Target, gamma-glutamyl cyclotransferase from Melvirus (possibly one domain of it): MDLSQQLVNKTVAVYGTLRKGCGNHHILQGLDFQRDVIQGFKMYDLGGFPYVVHTGDHNDSISVELYEVPDYDTARRLDSLEGYHHTQGFTGFYNRIKVRTALNKEVYLYVFPNHEGEDEIESGDWVYHTDQRGWL

Starting design, an 85-residue minibinder: SRRELIEVLVGKAEEAIRAVERAVREKDYDILPPVQGMSRKLAAYVASQRREHPELRRNPRFIRLASLLEYLEKLLEIAFELAAQ

Folding the sequences together gives this model.
Amino acid sequence: MDLSQQLVNKTVAVYGTLRKGCGNHHILQGLDFQRDVIQGFKMYDLGGFPYVVHTGDHNDSISVELYEVPDYDTARRLDSLEGYHHTQGFTGFYNRIKVRTALNKEVYLYVFPNHEGEDEIESGDWVYHTDQRGWL
Amino acid sequence: SRRELIEVLVGKAEEAIRAVERAVREKDYDILPPVQGMSRKLAAYVASQRREHPELRRNPRFIRLASLLEYLEKLLEIAFELAAQ
Repeated sequence: MDLSQQLVNKTVAVYGTLRKGCGNHHILQGLDFQRDVIQGFKMYDLGGFPYVVHTGDHNDSISVELYEVPDYDTARRLDSLEGYHHTQGFTGFYNRIKVRTALNKEVYLYVFPNHEGEDEIESGDWVYHTDQRGWL
Repeated sequence: SRRELIEVLVGKAEEAIRAVERAVREKDYDILPPVQGMSRKLAAYVASQRREHPELRRNPRFIRLASLLEYLEKLLEIAFELAAQ
């Protein structure tokens, strides 16, 4: 079964290079979005792109943009970019989970395995972080 | 910790290599695009760590990660060529 079909007509929360004005946004070009926050996650810098890890701490939050995924091609391109794939013997780069946002939207989120992180982005906001570093 | 992160990434690279080798063997290439996405993220990480933490050039586990990535990139190139036939 093709898991990218699960995203079609669902909402994805993006927090990194897919955000408006960032290097991979072209996958979502032309789509409207809503800004939101997801609690219980910390953001880390992995070297020019961020990842997020579930902490369960209500004081940890990340800034996201919410996009409705209009079709299978967009869903497949998102999963390919993020290295999400389900097959025997392959777990992928990110996992994709369903969570609820601060504005009470049910969304899909790409997450990295839990570990003791380095280089935390304390704001939880990749666009703000890259503006401070002059990367936009 | 960075050591823990490197170990996670080594494991992902090893898993990706096995997945591409299986795809070529079975002629089932659907996994190639997400593995290529993963390869690009690993490459970005390795490049950033070489810039910011040059001491890692002597770290055995980082050396292994970089070696696995190089092999994975070559394997993906071959696999995509085969898929296009």

The site consisted mostly of target loops. Binder helix 1 ran along target Phe112, Pro113 and the stretch from Gln88 to Phe93, while helix 2 covered target Leu46 to Phe49, Glu82 to His85, and Phe90. All structures and outcomes here were computed, with each edit's effect assessed by scoring a predicted complex, and nothing was measured.

The first candidate was E7R+A44M. Binder Glu7 had no stable contact, and Ala44 rested on target Phe49. The modelled interface improved, and this became the current lead. Arg7 made no lasting contact either, but Met44 reached target Gly48 as well as Phe49, and binder Glu4 no longer sat close to the like-charged target Glu116. Broader packing or reduced repulsion could explain the gain.

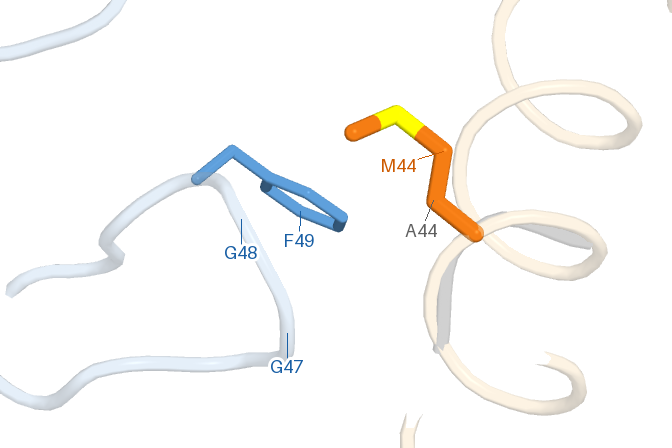
A44M beside target Gly47, Gly48 and Phe49, with the old side chain gray, the new one orange and target residues blue. Each close-up shows one of several predicted models, with close polar atoms joined by dashes; only those that persist from model to model count as bonds in the text.

L5W+E15Q changed a leucine lying against target Leu46 and Phe112, and a glutamate hydrogen-bonded to both the backbone and side chain of target Thr91. Predicted affinity decreased sharply. Trp5 added contacts with target Tyr51 and His115, but Gln15 kept only the backbone bond, and binder Lys12 lost its bond to target Phe93. The bulky indole may have shifted helix 1.

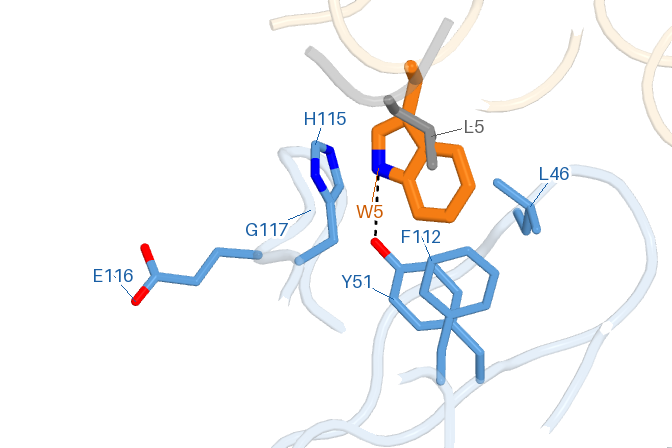
L5W among target Leu46, Tyr51, Phe112 and His115.

In R2A+K12R+R22H, binder Arg2 had lain against target Glu118, and Arg22 had grazed target Gln88. Lys12 had bonded to the backbone of target Gly92 and Phe93 while packing on Phe93, Phe112 and Pro113. The combination was predicted to be very damaging. Arg12 retained the bonds without the packing, Ala2 kept just a backbone bond, and His22 had no stable partner. Positive charge alone apparently could not replace lysine's fit.

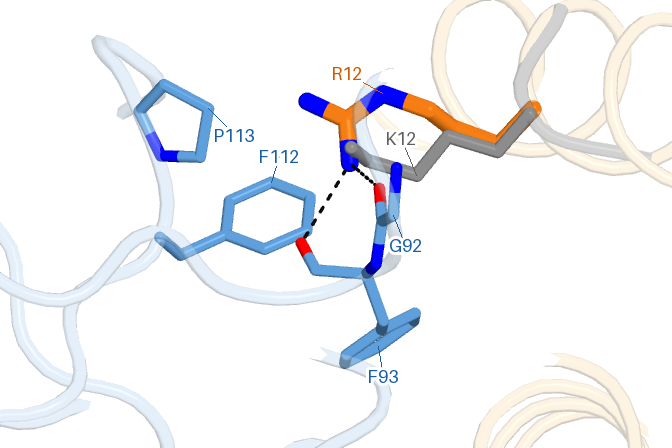
K12R near target Gly92, Phe93, Phe112 and Pro113.

R2Y+K12H put rings in place of the arginine beside target Glu118 and the lysine bonded to the target backbone. The candidate was far inferior by the score, and the complex could not be modelled with confidence. Histidine, shorter and mostly neutral, would plausibly miss lysine's bonds, though no reliable contacts were available to check this.

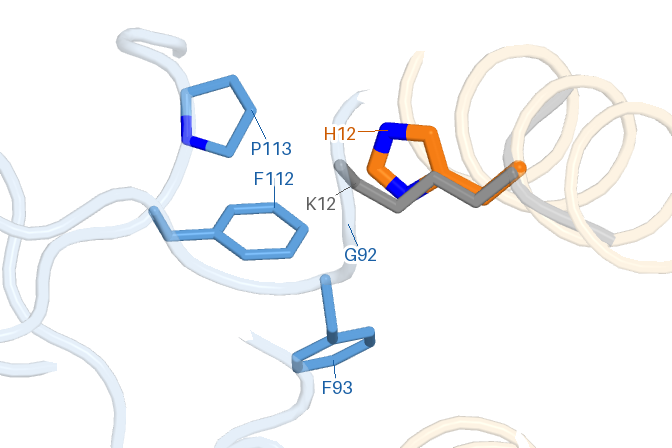
K12H overlaid on the earlier design's pose, with target Gly92, Phe93 and Phe112.

Next came E15S+M44F, at the binder's contacts with target Thr91 and with Gly48 and Phe49. The modelled interface deteriorated. Ser15 bonded to the backbone of target Gly89 instead of Thr91, and Phe44 touched only Phe49. Serine was probably too short, and the ring less adaptable than methionine.

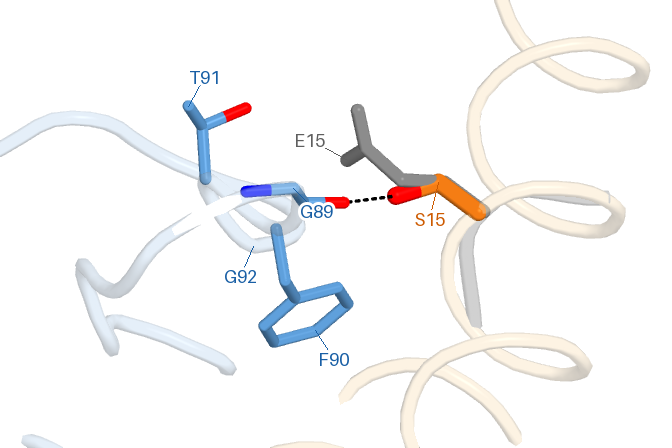
E15S alongside target Gly89, Phe90 and Thr91.

L5I+I31K+P34E altered three nonpolar contacts: binder Leu5 on target Leu46 and Phe112, Ile31 on target His85 and Phe90, and Pro34 on target Gly83 and His85. Predicted affinity fell steeply, and no dependable binding arrangement emerged. Burying two new charges may have been costly, but the edits could not be separated.

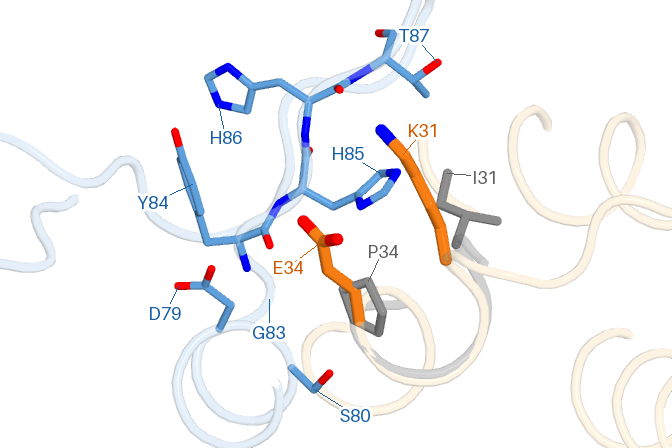
P34E and I31K overlaid on the earlier design's pose, near target Gly83, Tyr84 and His85.

V8T+V35A replaced two binder valines, the first brushing target Phe112 and the second resting on target Phe90. The pair was predicted to be tolerated, with no real change, and the lead was kept. Thr8 hydrogen-bonded to target His115. Ala35 only skimmed Phe90, but binder Ala16 now met that ring, so small gains and losses may have cancelled.

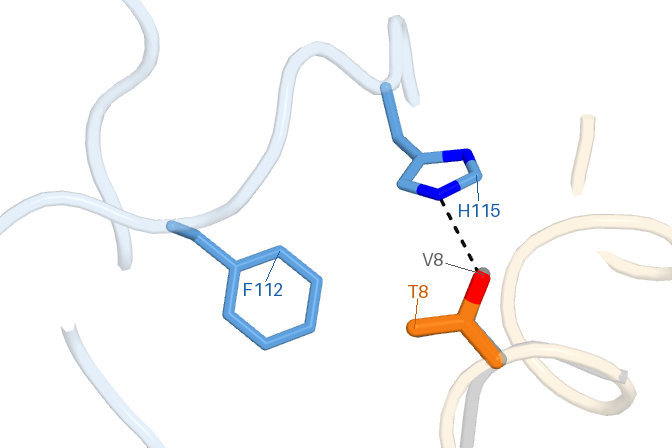
V8T next to target Phe112 and His115.

K12I+M38F addressed two binder residues that both touched target Gly92 and Phe93, with Met38 also covering Phe90. The modelled interface deteriorated badly. Ile12, whose side chain cannot donate hydrogen bonds, made only glancing contacts, and Phe38 lost Gly92. The missing lysine bonds were a likely cause.

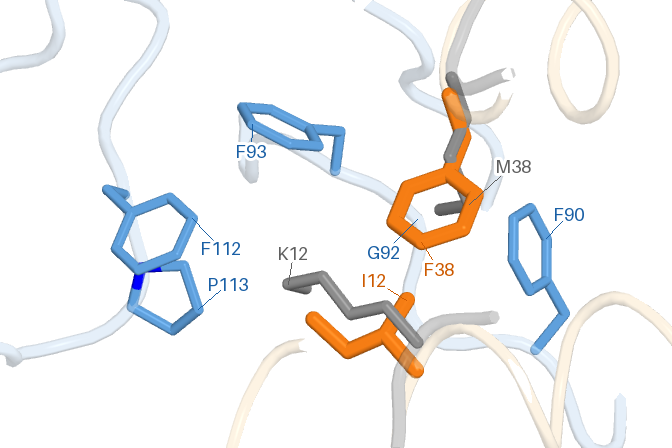
K12I and M38F around target Phe90, Gly92 and Phe93.

V8P+L9F+E15D fell entirely in helix 1, where Val8 grazed target Phe112, Leu9 lay on target Phe93 and Phe112, and Glu15 bonded to target Thr91. This proved far inferior by the score. Phe9 additionally reached target Leu46, but Pro8 had no lasting contact and Asp15 lost both Thr91 bonds. Proline may also have distorted the helix.

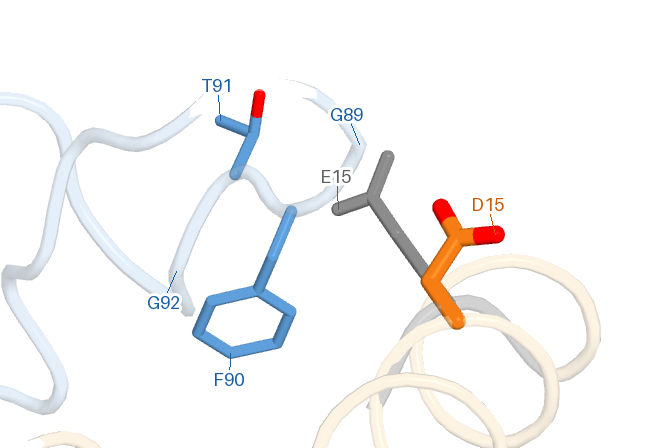
E15D facing target Gly89, Phe90 and Thr91.

I31L+R40N+H53R combined an edit at the binder's contact with target His85 and Phe90 with two at positions lacking stable partners. Predicted affinity increased, and all three entered the current lead. Leu31 touched only His85 and Asn40 stayed free, whereas Arg53, in a binder loop, formed a salt bridge with target Asp119. That charge pair was the likeliest source of the gain, though it was never tested alone.

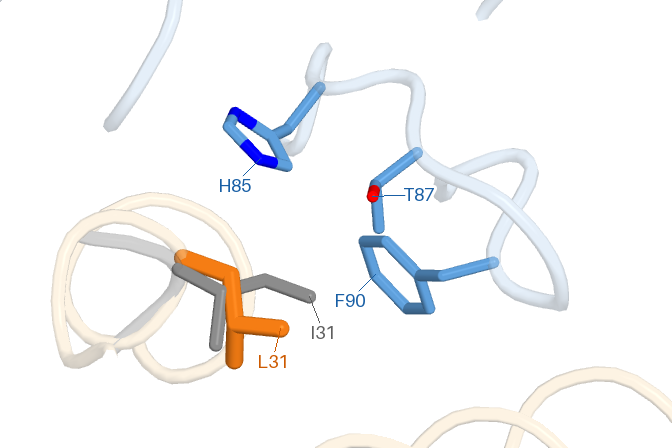
I31L near target His85, Thr87 and Phe90.

In E4T+V8I, binder Glu4 had no persistent contact and Val8 sat on target Phe112. The edits were predicted to be advantageous and were carried into the current lead. Ile8 spanned target Phe112, Pro113 and His115, and Thr4 lightly touched His115. The extra carbon probably filled this patch better, and removing an acid near target Glu116 may have helped.

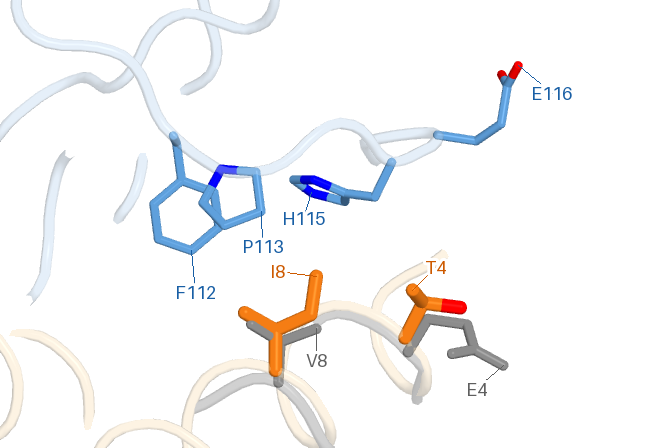
V8I and E4T beside target Phe112, Pro113, His115 and Glu116.

P34Q+K41Q replaced the proline on target Gly83 and His85, and a lysine that paired with target Glu82 amid Phe49, Phe93 and Tyr94. Predicted affinity decreased greatly. Gln34 lay against target Tyr84 and His85. Gln41 bonded to the backbone of target Leu81 but gave up Tyr94 and the salt bridge, suggesting that a neutral amide was a poor substitute here.

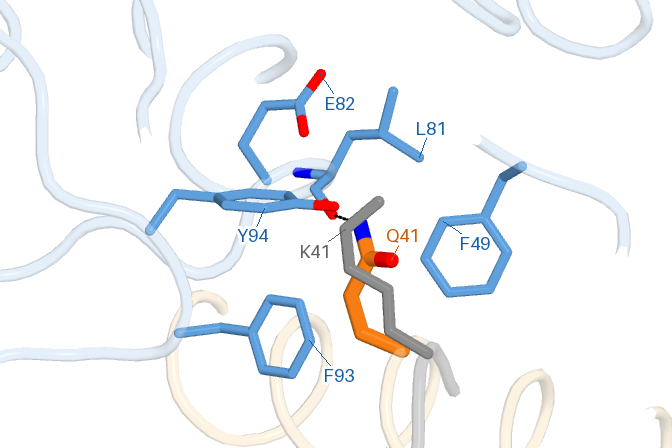
K41Q among target Phe49, Leu81, Glu82, Phe93 and Tyr94.

I8V+E15D+R22K trimmed the isoleucine on target Phe112, Pro113 and His115, the glutamate bonded to target Thr91, and the arginine then bonded to the backbone of target Gln88. The candidate was inferior by the score. Val8 lost Pro113, Asp15 merely leaned on target Phe90, and Lys22 had no stable partner. Each seemed to lack the necessary reach.

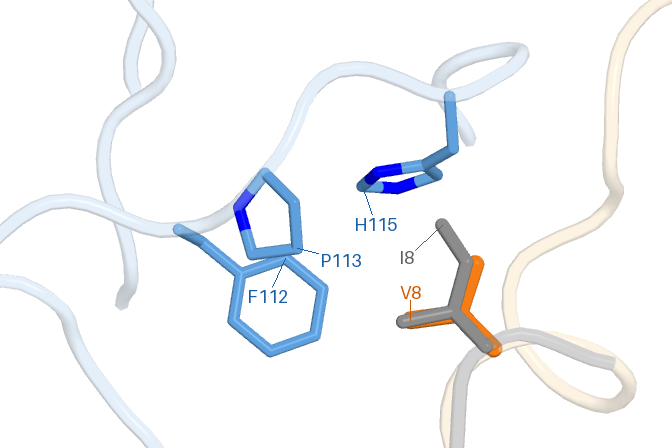
I8V against target Phe112, Pro113 and His115.

L31I+P34F changed two helix 2 residues that both touched target His85. It was predicted to be tolerated, leaving affinity about level and the lead unchanged. Ile31 regained target Phe90, Phe34 traded target Gly83 for Arg76, Asp79 and Ser80, and binder Asp30 formed a salt bridge with Arg76. The contacts did not explain why these additions brought no gain.

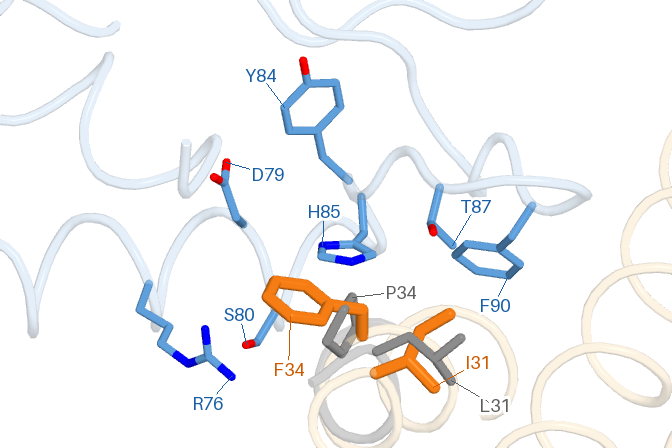
P34F and L31I with target Arg76, Asp79, Ser80, His85 and Phe90.

For S1A+K41F, binder Ser1 had shared a backbone bond with target Glu116, and Lys41 had paired with target Glu82. The modelled interface deteriorated severely. Ala1 lost its bond, and binder Glu15 lost one to target Thr91, although binder Arg2 gained a salt bridge with Glu116. Phe41 kept all of lysine's packing partners but not its charge pairing, which suggested, as with glutamine, that the charge mattered.

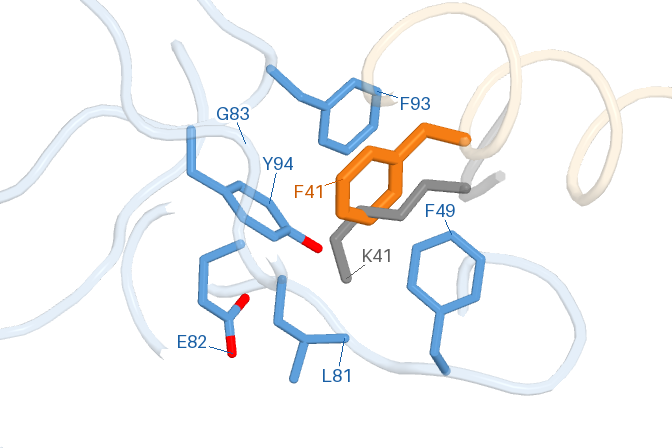
K41F surrounded by target Phe49, Glu82, Phe93 and Tyr94.

P33D+P34W+V35F rewrote consecutive helix 2 residues: Pro33 skimmed target Arg76 and Ser80, Pro34 met target Gly83 and His85, and Val35 met target Phe90. The set was predicted to be highly damaging. Asp33 hardly touched Ser80, Trp34 spread toward Arg76 and bonded to the backbone of target Tyr84, and Phe35 shifted to His85. Binder Ala19 and Leu31 lost their packing, so two adjacent rings may have crowded the target loop.

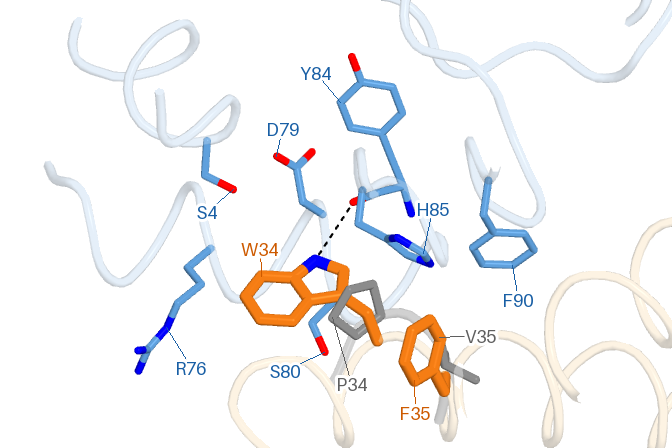
P34W and V35F near target Arg76, Tyr84, His85 and Phe90.

L5Y+P34Y placed tyrosines where leucine had touched target Leu46, Phe112 and His115, and proline target Gly83 and His85. Predicted affinity dropped substantially. Tyr34 lay on target Asp79, Ser80 and His85. Tyr5 bonded to target Tyr51 and the backbone of Glu116 and Glu118, yet binder residues 5, 8 and 9 all left Phe112. As with tryptophan, a large ring at position 5 seemed to disturb neighboring contacts.

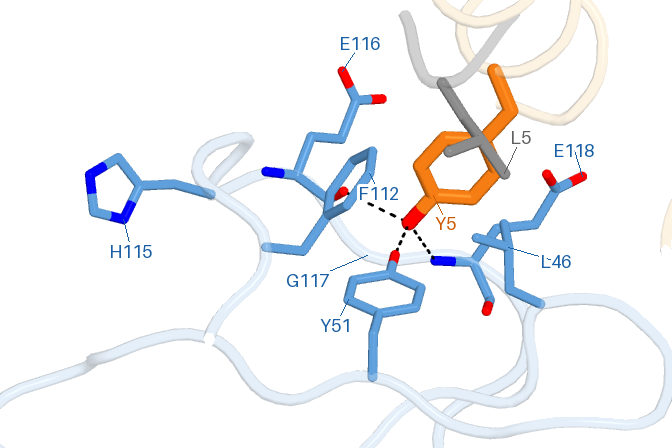
L5Y among target Leu46, Tyr51, Phe112, Glu116 and Glu118.

I8A+L31V shrank the side chains on target Phe112, Pro113 and His115, and on target His85. The result was inferior by the score. Val31 still met His85 and added target Phe90, while Ala8 only brushed His115, making lost packing at position 8 the more plausible cause.

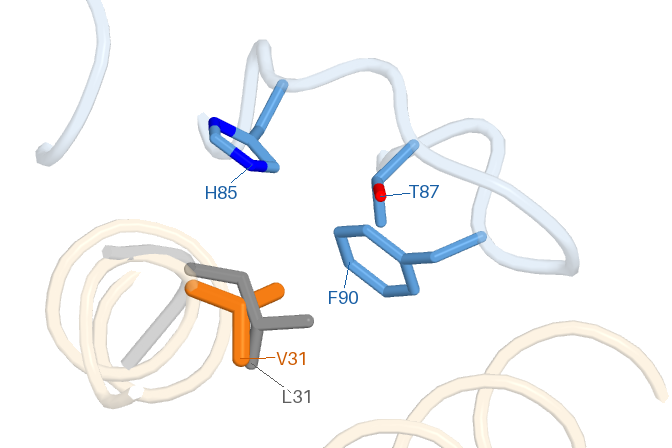
L31V beside target His85, Thr87 and Phe90.

I8M+K12E changed two binder residues that shared target Phe112 and Pro113, the lysine also bonding to the target backbone. The modelled interface deteriorated markedly. Met8 retained only target His115, and Glu12 made faint contact with target Gly92 and Pro113. A carboxylate cannot donate hydrogen bonds to backbone carbonyls and was probably repelled by them.

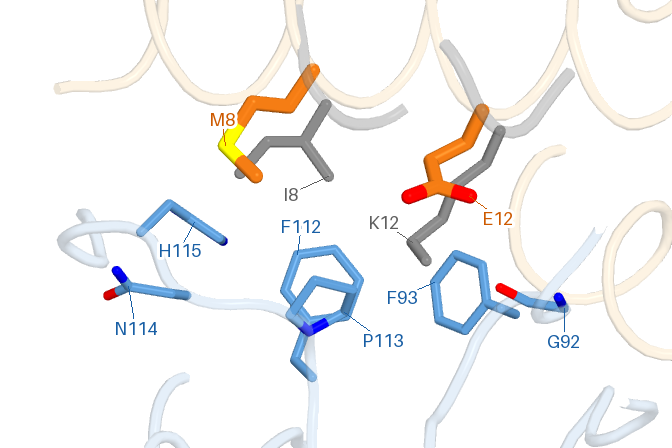
K12E and I8M near target Gly92, Phe93, Phe112, Pro113 and His115.

The best design overall carried E4T+E7R+V8I+I31L+R40N+A44M+H53R. It was far superior to the start by the score, and its interface was predicted with confidence.

Final sequence: SRRTLIRILVGKAEEAIRAVERAVREKDYDLLPPVQGMSNKLAMYVASQRRERPELRRNPRFIRLASLLEYLEKLLEIAFELAAQ

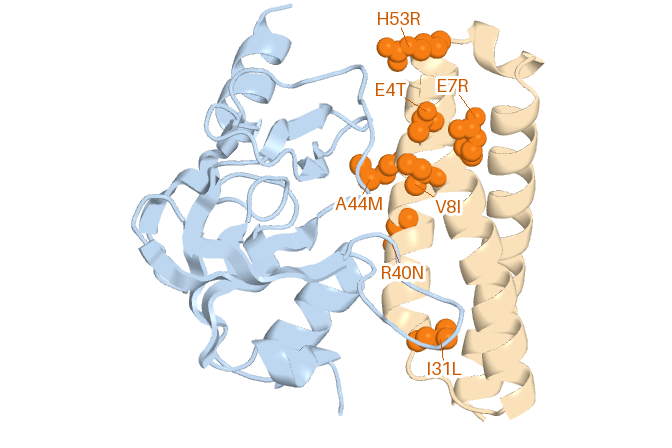
The final complex, with the target pale blue, the binder pale orange and side chains that differ from the start as orange spheres.

For this target, the predictions favored two binder lysines that combined packing with polar bonds: Lys12 at the backbone of target Gly92 and Phe93, and Lys41 at target Glu82. They also favored Glu15, long enough to bond twice with target Thr91. Every candidate replacing one of these scored lower, although always with other edits present.

Around them, the models preferred medium-sized nonpolar side chains: Leu5, Ile8 and Leu9 on the target Phe112 patch, Met38 over target Phe90 and Phe93, and Met44 on target Gly48 and Phe49. At the edge, Arg2 and Arg53 complemented target Glu118 and Asp119, and Arg22 reached target Gln88. Near target His85, position 31 accepted leucine or isoleucine, and position 34 proline or phenylalanine.

The predictions argued against large rings at position 5, alanine or proline at 8, charges at 31 and 34 together, and crowding 34 and 35 with aromatics. New contacts did not raise predicted affinity when they came at the cost of the central hydrogen bonds, the Glu82 salt bridge or the packing on Phe112.